Designing a minibinder for a WXG100 family type VII secretion target from Amycolatopsis

Target sequence: MDASPDGGTEAAATTFAARAQEATRNLYRQASGLDGGGGLGSAAEVSEVLASLRLLTENVGRSLPELGAWLERRMCAGDLPQREFDAITRSVFDAASALARAQNLTMQLSQELGAAEVASRELMA

Starting binder sequence: MSEEDRETEEPIRSAEFYLDSLAQNLIALRAAGVGENDPTYQKLFESYQRLLKMYNRYVARRDS

The predicted pose of the binder on its target:
């Protein structure tokens, strides 16, 4: 029998999340000069980084409701004893409500990164 | 109050907190000019509707 037709084993959501973590860690190392990194070279580079970070936070914010919805769907399995179902339901609600609050924070973060980007562009005039 | 009544109240409180968080996000999105044609708004609103139905069932069970 053949392998799954989706053959792409590296496209799992955890792989994408790990790559985002690695990329942002490398940004920190570059900007701070750790391990001989070059730092940031100009106000234009800072502005471009801020624009990319703004888009990154918006994408994080879009992903959080999807994770919350996935957790909600797990509550629909109905064979558990009532006490265990209530405990699972509480945990799902608590996790999903933390994700909802996180999504609000990403909206605020995106706004502040946009303000920083706009202000930093004035340094280039 | 029985132990089962307390155990039922915990999911109800968590659901109320989640409903409030979703409502705050929908309000914040509308204040930012993001409305019902946006996929993120739509996803949050669908979650709110589903949670409200589940919440109402929990409250009805508690009260019956």
């Amino acid at each position: 029998m053949d392998a799954s037709p989706d053959g792409g084993t590296e496209a799992a959501a955890t792989t994408f999340a790990a790559r985002a973590q690695e990329a942002t860690r490398n940004l920190y190392r570059q900007a701070s000069g750790l391990d001989g990194g070059g730092g940031l070279g100009s106000a234009a580079e800072v502005s471009e980084v801020l624009a990319s970070l703004r888009l990154l936070t918006e994408n994080v914010g879009r992903s959080l409701p999807e994770l919350g919805a996935w957790l909600e769907r797990r509550m629909c399995a109905g064979d558990l004893p009532q006490r265990e179902f209530d405990a699972i339901t509480r945990s799902v609600f608590d996790a999903a409500s933390a994700l909802a609050r996180a999504q609000n924070l990403t909206m605020q973060l995106s706004q502040e990164l946009g303000a920083a980007e706009v202000a930093s562009r004035e340094l280039m005039a | 109050m029985s132990e089962e009544d307390r155990e039922t109240e915990e999911p109800i409180r968590s659901a109320e907190f989640y409903l409030d968080s979703l409502a705050q996000n929908l309000i914040a999105l509308r204040a930012a000019g993001v409305g019902e044609n946006d996929p993120t708004y739509q996803k949050l609103f669908e979650s709110y509707q589903r949670l409200l139905k589940m919440y109402n069932r929990y409250v009805a069970r508690r009260d019956s």

All structures here are models, and every verdict on binding is a computed prediction rather than a measurement.

Design 1. The starting binder, our first baseline, receives N25P + S47K + M54A. Asn25 is in its first helix and Ser47 and Met54 are in its second, but the model cannot place this binder reliably, so none has an assignable partner. The result ranks lower. Its placement is also uncertain, which leaves no contacts to explain the drop, although proline inside a helix removes a backbone hydrogen bond and may destabilize the fold.

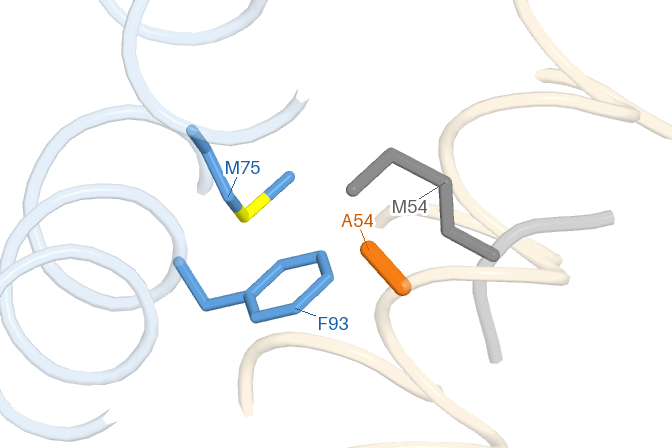
M54A is shown near target Met75 and Phe93, with the old side chain gray, the new one orange and target residues blue. Only one of the repeated predictions is pictured each time, with dashes for its possible hydrogen bonds; the text follows the consensus of the predictions, so the two can differ.

Design 2. P11H + S47Y puts an aromatic ring in each binder helix, at positions with no known partners. The ranking is essentially unchanged, and the starting sequence remains the baseline. There is still no dependable binding mode, so replacing Pro11 does not automatically produce one.

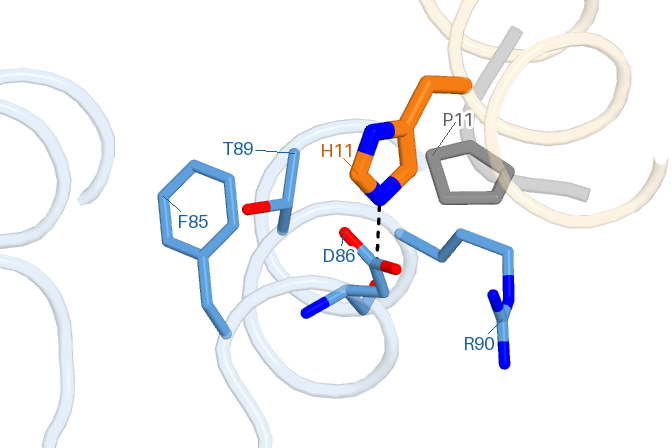
P11H is shown with target Phe85, Asp86, Thr89 and Arg90.

Design 3. P11R + L22Q + M54Q exchanges nonpolar binder residues, again without defined contacts, for charged or polar ones. This is a poorer predicted binder, and it also fails to settle on the target. Losing leucine and methionine could weaken the packing between the binder's helices, but that is a guess from general chemistry.

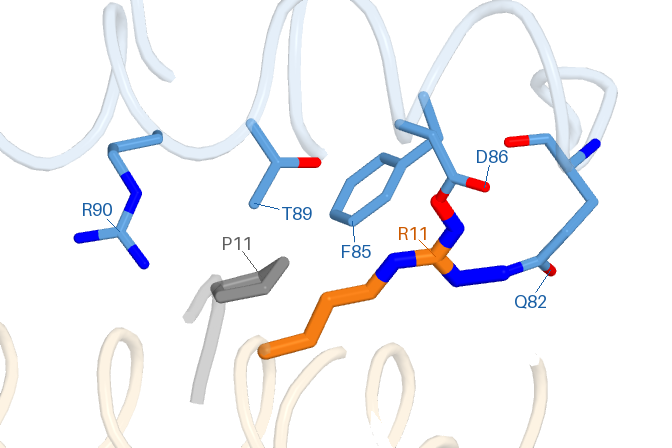
P11R is shown with target Gln82, Phe85, Asp86, Thr89 and Arg90.

Design 4. T40K + K43V + R50K rearranges the positive charge along binder helix 2, where the original residues have no established partners. Together the substitutions are expected to hurt. The complex stays too uncertain to say why.

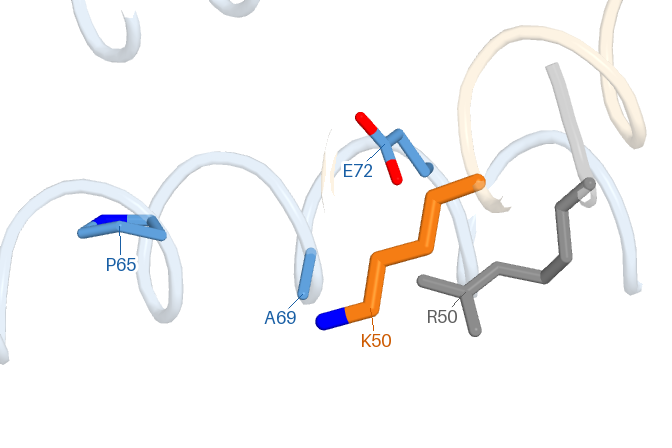
R50K is shown with target Pro65, Ala69 and Glu72.

Design 5. L29S + T40S + R61A shortens side chains in both binder helices, none with a trustworthy contact to begin with. The design ranks below the baseline. Once more the model finds no convincing arrangement, so contacts offer no explanation.

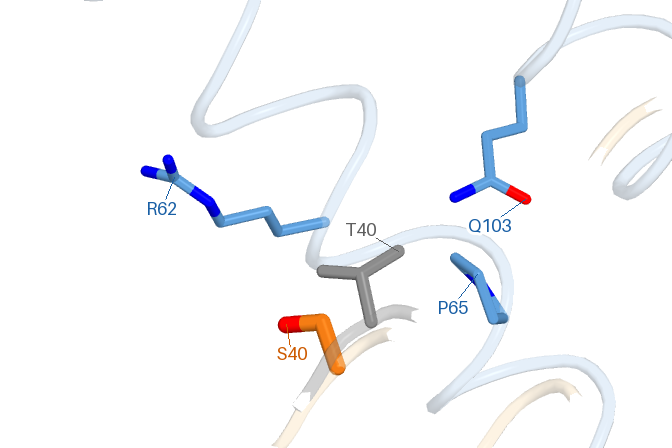
T40S is shown with target Arg62, Pro65 and Gln103.

Design 6. P11L + A32Q + L44V changes Pro11 and Ala32 in binder helix 1 and Leu44 in helix 2, all so far without assigned partners. This is a much better predicted binder, and it becomes the baseline. The binder now has a defined position: Leu11 nestles among target Asp86, Thr89, Arg90 and Phe93, Gln32 rests against target Met107, and Val44 meets target Pro65. Leucine suits a helix better than proline does, and it can cover both the Phe93 ring and the carbon portions of nearby polar side chains. That is a plausible source of the gain, but the substitutions arrive together and none can take sole credit.

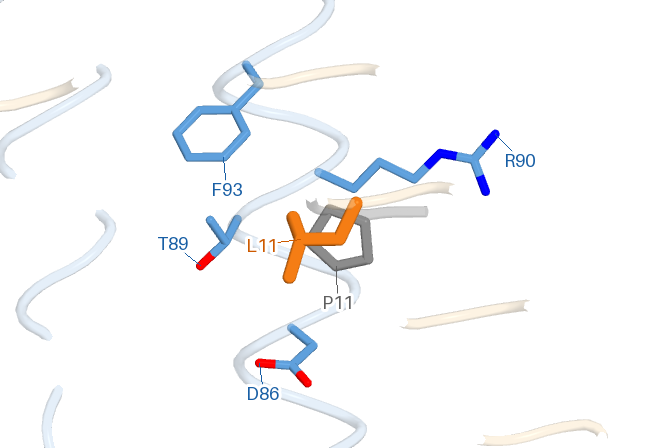
P11L is shown with target Asp86, Thr89, Arg90 and Phe93.

Design 7. The next combination is N25A + R50H + M54L. Binder Asn25 hydrogen bonds to the target's Ala100 backbone and to Gln103 and Asn104, while leaning on Met107. Binder Arg50 forms a salt bridge with target Glu72, and binder Met54 lies against target Met75 and Phe93. The ranking falls sharply. Ala25 only grazes Ala100 and Gln103, His50 hardly reaches Glu72, and Leu54 contacts target Cys76 instead of methionine's partners. Binder Ser47 also loses its hydrogen bond to Glu72. Binder Ser21 gains contacts with target Ser97 and Arg101, but these apparently cannot offset so much lost polar bonding and nonpolar contact.

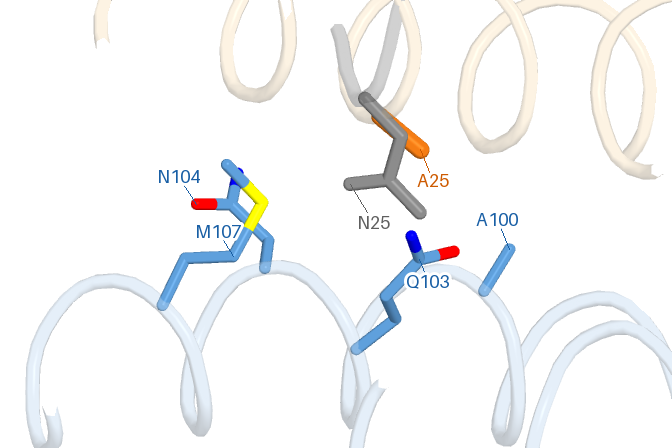
N25A is shown with target Ala100, Gln103, Asn104 and Met107.

Design 8. A15F + Q32S enlarges binder Ala15, which touches target Phe93, and shrinks binder Gln32, which touches target Met107. The pair is expected to hurt. Phe15 reaches target Phe85 as well as Phe93, while Ser32 has no stable partner. Nearby, binder Glu7, Glu10 and Leu11 lose contacts with target Arg83, Arg90 and Asp86, respectively. Helix 2 gains some packing, but its Arg50 comes close to the similarly charged target Arg73. The bulky ring may be pushing helix 1 out of position, though the serine could also contribute.

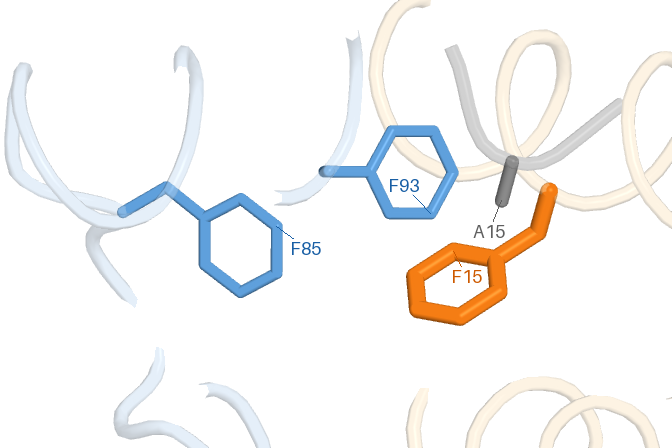
A15F is shown with target Phe85 and Phe93.

Design 9. E3Y + N25I + L51I alters binder Glu3, salt-bridged to target Arg83; Asn25, with its hydrogen bonds around target Gln103; and Leu51, which contacts target Phe93. The design ranks lower. Tyr3 lies against Arg83 without pairing its charge, and Ile25 touches target Ala100 and Gln103 without hydrogen bonding. Ile51 keeps Phe93 and adds target Glu72. Binder Glu7 loses its own bridge to Arg83, and binder Gln32 leaves target Met107. Both alanine and isoleucine at position 25 have now appeared in poorer designs, suggesting that the asparagine amide matters, although neither was tested alone.

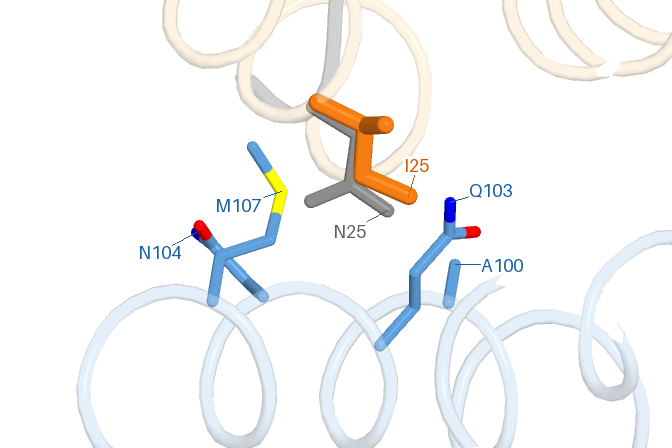
N25I is shown with target Ala100, Gln103, Asn104 and Met107.

Design 10. In the baseline, binder Glu7 and Glu10 form salt bridges with target Arg83 and Arg90, and binder Tyr58 covers target Thr89 and Phe93. With E7R + E10M + Y58Q, it becomes a much poorer predicted binder. Arg7 pairs with target Asp86 but sits beside the positive Arg83. Met10 touches Arg90 without balancing its charge, and Gln58 makes no lasting contact. Binder Leu11 also loses Asp86, and binder Asn25 loses its hydrogen bond to target Asn104. Disrupted charge pairing and the missing aromatic ring are both likely costs.

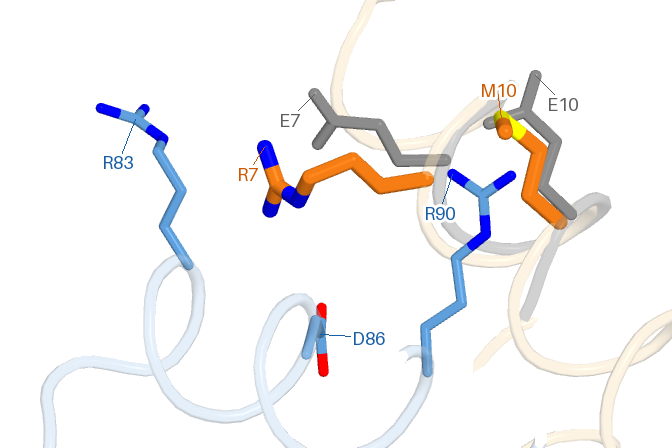
E7R + E10M is shown with target Arg83, Asp86 and Arg90.

Design 11. F17W + R50Y replaces binder Phe17, which only brushes target Ser97, and Arg50, the salt-bridge partner of target Glu72. The design comes out about level and is not carried forward. Trp17 reaches target Arg101, Tyr50 lies against target Glu72 and Met75, and binder Tyr58 gains a hydrogen bond to target Asp86. These additions may compensate for the lost bridge, or the bridge may contribute little. Either way, arginine at position 50 does not look indispensable.

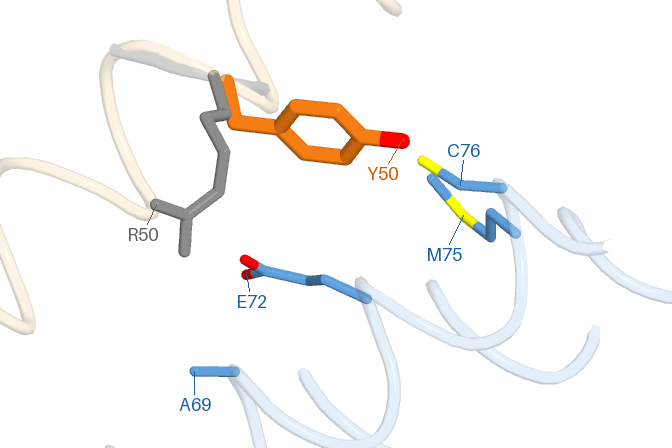
R50Y is shown with target Ala69, Glu72, Met75 and Cys76.

Design 12. F17R + Y18Q + R61H changes the lightly engaged Phe17 along with binder Tyr18 and Arg61. Tyr18 hydrogen bonds to target Glu72 and spreads over target Phe93, Ala96 and Ser97, while Arg61 pairs with target Asp86. The combination is expected to hurt badly, and the model can no longer place the binder with confidence. Tyr18 is a natural suspect, since glutamine cannot reproduce its broad ring. Losing the Arg61 bridge, or putting arginine near target Arg101, could also matter.

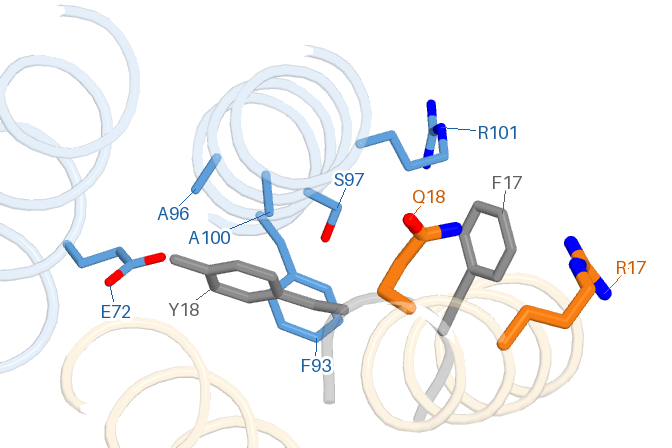
Y18Q + F17R is shown with target Glu72, Phe93, Ala96, Ser97, Ala100 and Arg101.

Design 13. A15S + F17T + Q32M revisits binder helix 1, where Ala15 meets target Phe93, Phe17 skims target Ser97, and Gln32 meets target Met107. Predicted binding hardly moves, so the baseline stays. Ser15 and Met32 keep the same partners, and Thr17 only grazes target Ser97 and Arg101. Binder Glu4 gains a hydrogen bond to target Gln82, while binder Glu7 approaches the negative target Asp86. Position 15 seems to tolerate another small residue, and position 17 appears not to need a ring.

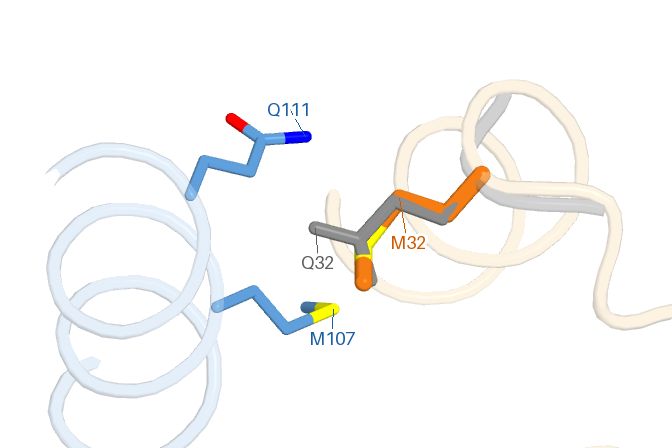
Q32M is shown with target Met107 and Gln111.

Design 14. L11F + T40Y introduces rings at binder Leu11, seated among target Asp86, Thr89, Arg90 and Phe93, and at Thr40, which has only faint contact with target Arg62 and Gln103. This ranks far below the baseline. Phe11 keeps Thr89 and Phe93 but trades Asp86 and Arg90 for target Phe85. Tyr40 fits against target Gly61, Arg62, Pro65 and Gln103, hydrogen bonding to Gln103 and the Gly61 backbone, and binder Asp38 pairs with Arg62. However, binder Glu10 loses its packing against Arg90, binder Ser14 its hydrogen bond to target Asp94, and binder Tyr58 its contact with Phe93. The added bulk may shift the binder, gaining contacts at one end while loosening more valuable ones at the other.

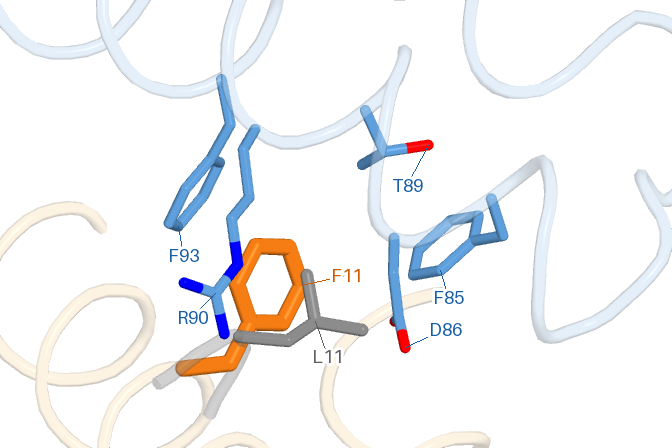
L11F is shown with target Phe85, Asp86, Thr89, Arg90 and Phe93.

Design 15. E7V + L11K replaces binder Glu7, paired with target Arg83, and Leu11, which spans the patch from target Asp86 to Phe93. The result is a considerably poorer predicted binder. Val7 touches Asp86, and the Arg83 bridge is gone. Lys11 bridges to Asp86 and retains target Thr89 and Phe93 but loses Arg90, while binder Asn25 loses its hydrogen bond to target Asn104. As in design 10, a new bridge to Asp86 does not rescue the design. Making the binder more positive beside the target's arginines is probably unfavorable, and lysine may fill this patch less well than leucine.

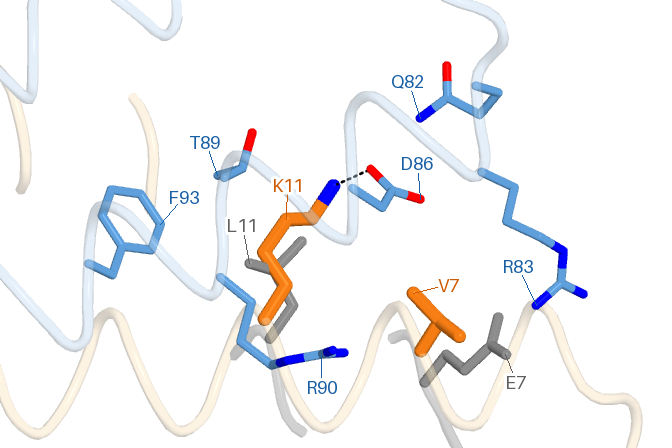
L11K + E7V is shown with target Gln82, Arg83, Asp86, Thr89, Arg90 and Phe93.

Design 16. L29M + L51I makes conservative substitutions at binder Leu29, which contacts target Met107, and Leu51, which contacts target Phe93. This design ranks higher and becomes the baseline. Met29 stays against Met107, although binder Gln32 no longer touches it, and Ile51 meets target Glu72 as well as Phe93. A closer nonpolar fit is plausible, but the contacts change too little to establish it. L51I also appeared in the lower-ranking design 9, so its individual effect remains unknown.

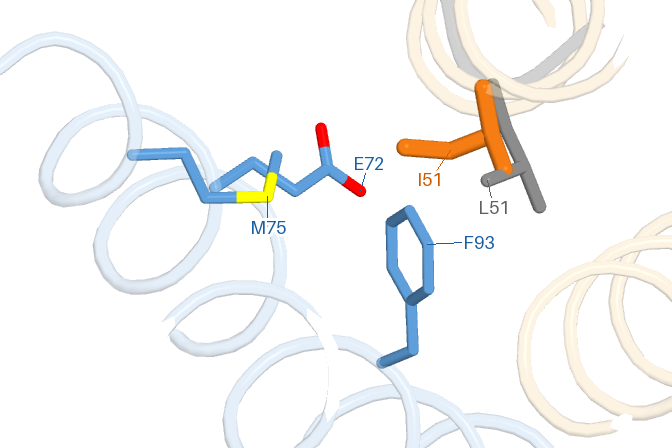
L51I is shown with target Glu72, Met75 and Phe93.

The best design overall is design 16, carrying P11L + L29M + A32Q + L44V + L51I. It has a confidently modeled interface and is a much better predicted binder than the starting sequence.

Final binder sequence: MSEEDRETEELIRSAEFYLDSLAQNLIAMRAQGVGENDPTYQKVFESYQRILKMYNRYVARRDS

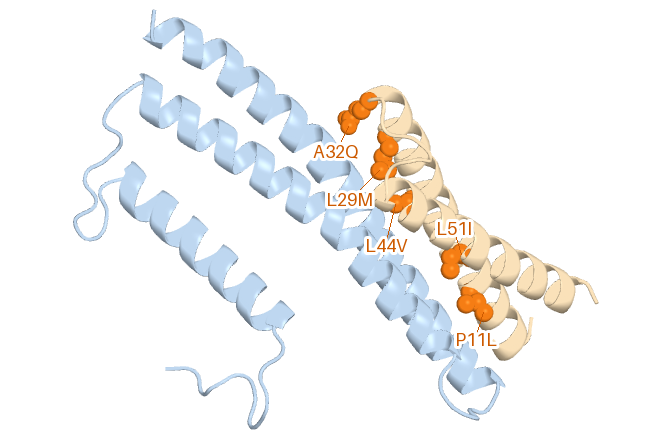
The final complex is shown with the target pale blue, the binder pale orange and the side chains that differ from the start as orange spheres.

So what does this target want? The predictions favor surrounding its Phe93 with nonpolar and aromatic groups from both binder helices: leucine at 11, a small residue at 15, tyrosines at 18 and 58, isoleucine or leucine at 51, and methionine at 54. Further along, they favor binder Asn25 for hydrogen bonding to the target's Ala100 backbone, Gln103 and Asn104. Binder Ala28 and Met29 cover target Met107, and binder Val44 covers target Pro65.

Around that core, the favored design matches charges, pairing binder Glu7, Glu10, Lys43 and Arg61 with target Arg83, Arg90, Glu66 and Asp86, respectively. Binder Tyr18 and Ser47 hydrogen bond to target Glu72, and binder Ser14 to target Asp94. Binder positions 17, 32 and 50 appear to allow more variety.

Because every design combines substitutions, these preferences are inferences. The predictions argue against large rings at binder positions 11 and 15, positive charge at 7 and 11, nonpolar replacements for Asn25, and removing the rings at 18 and 58. They favor preserving the fit around target Phe93 over adding contacts elsewhere at its expense.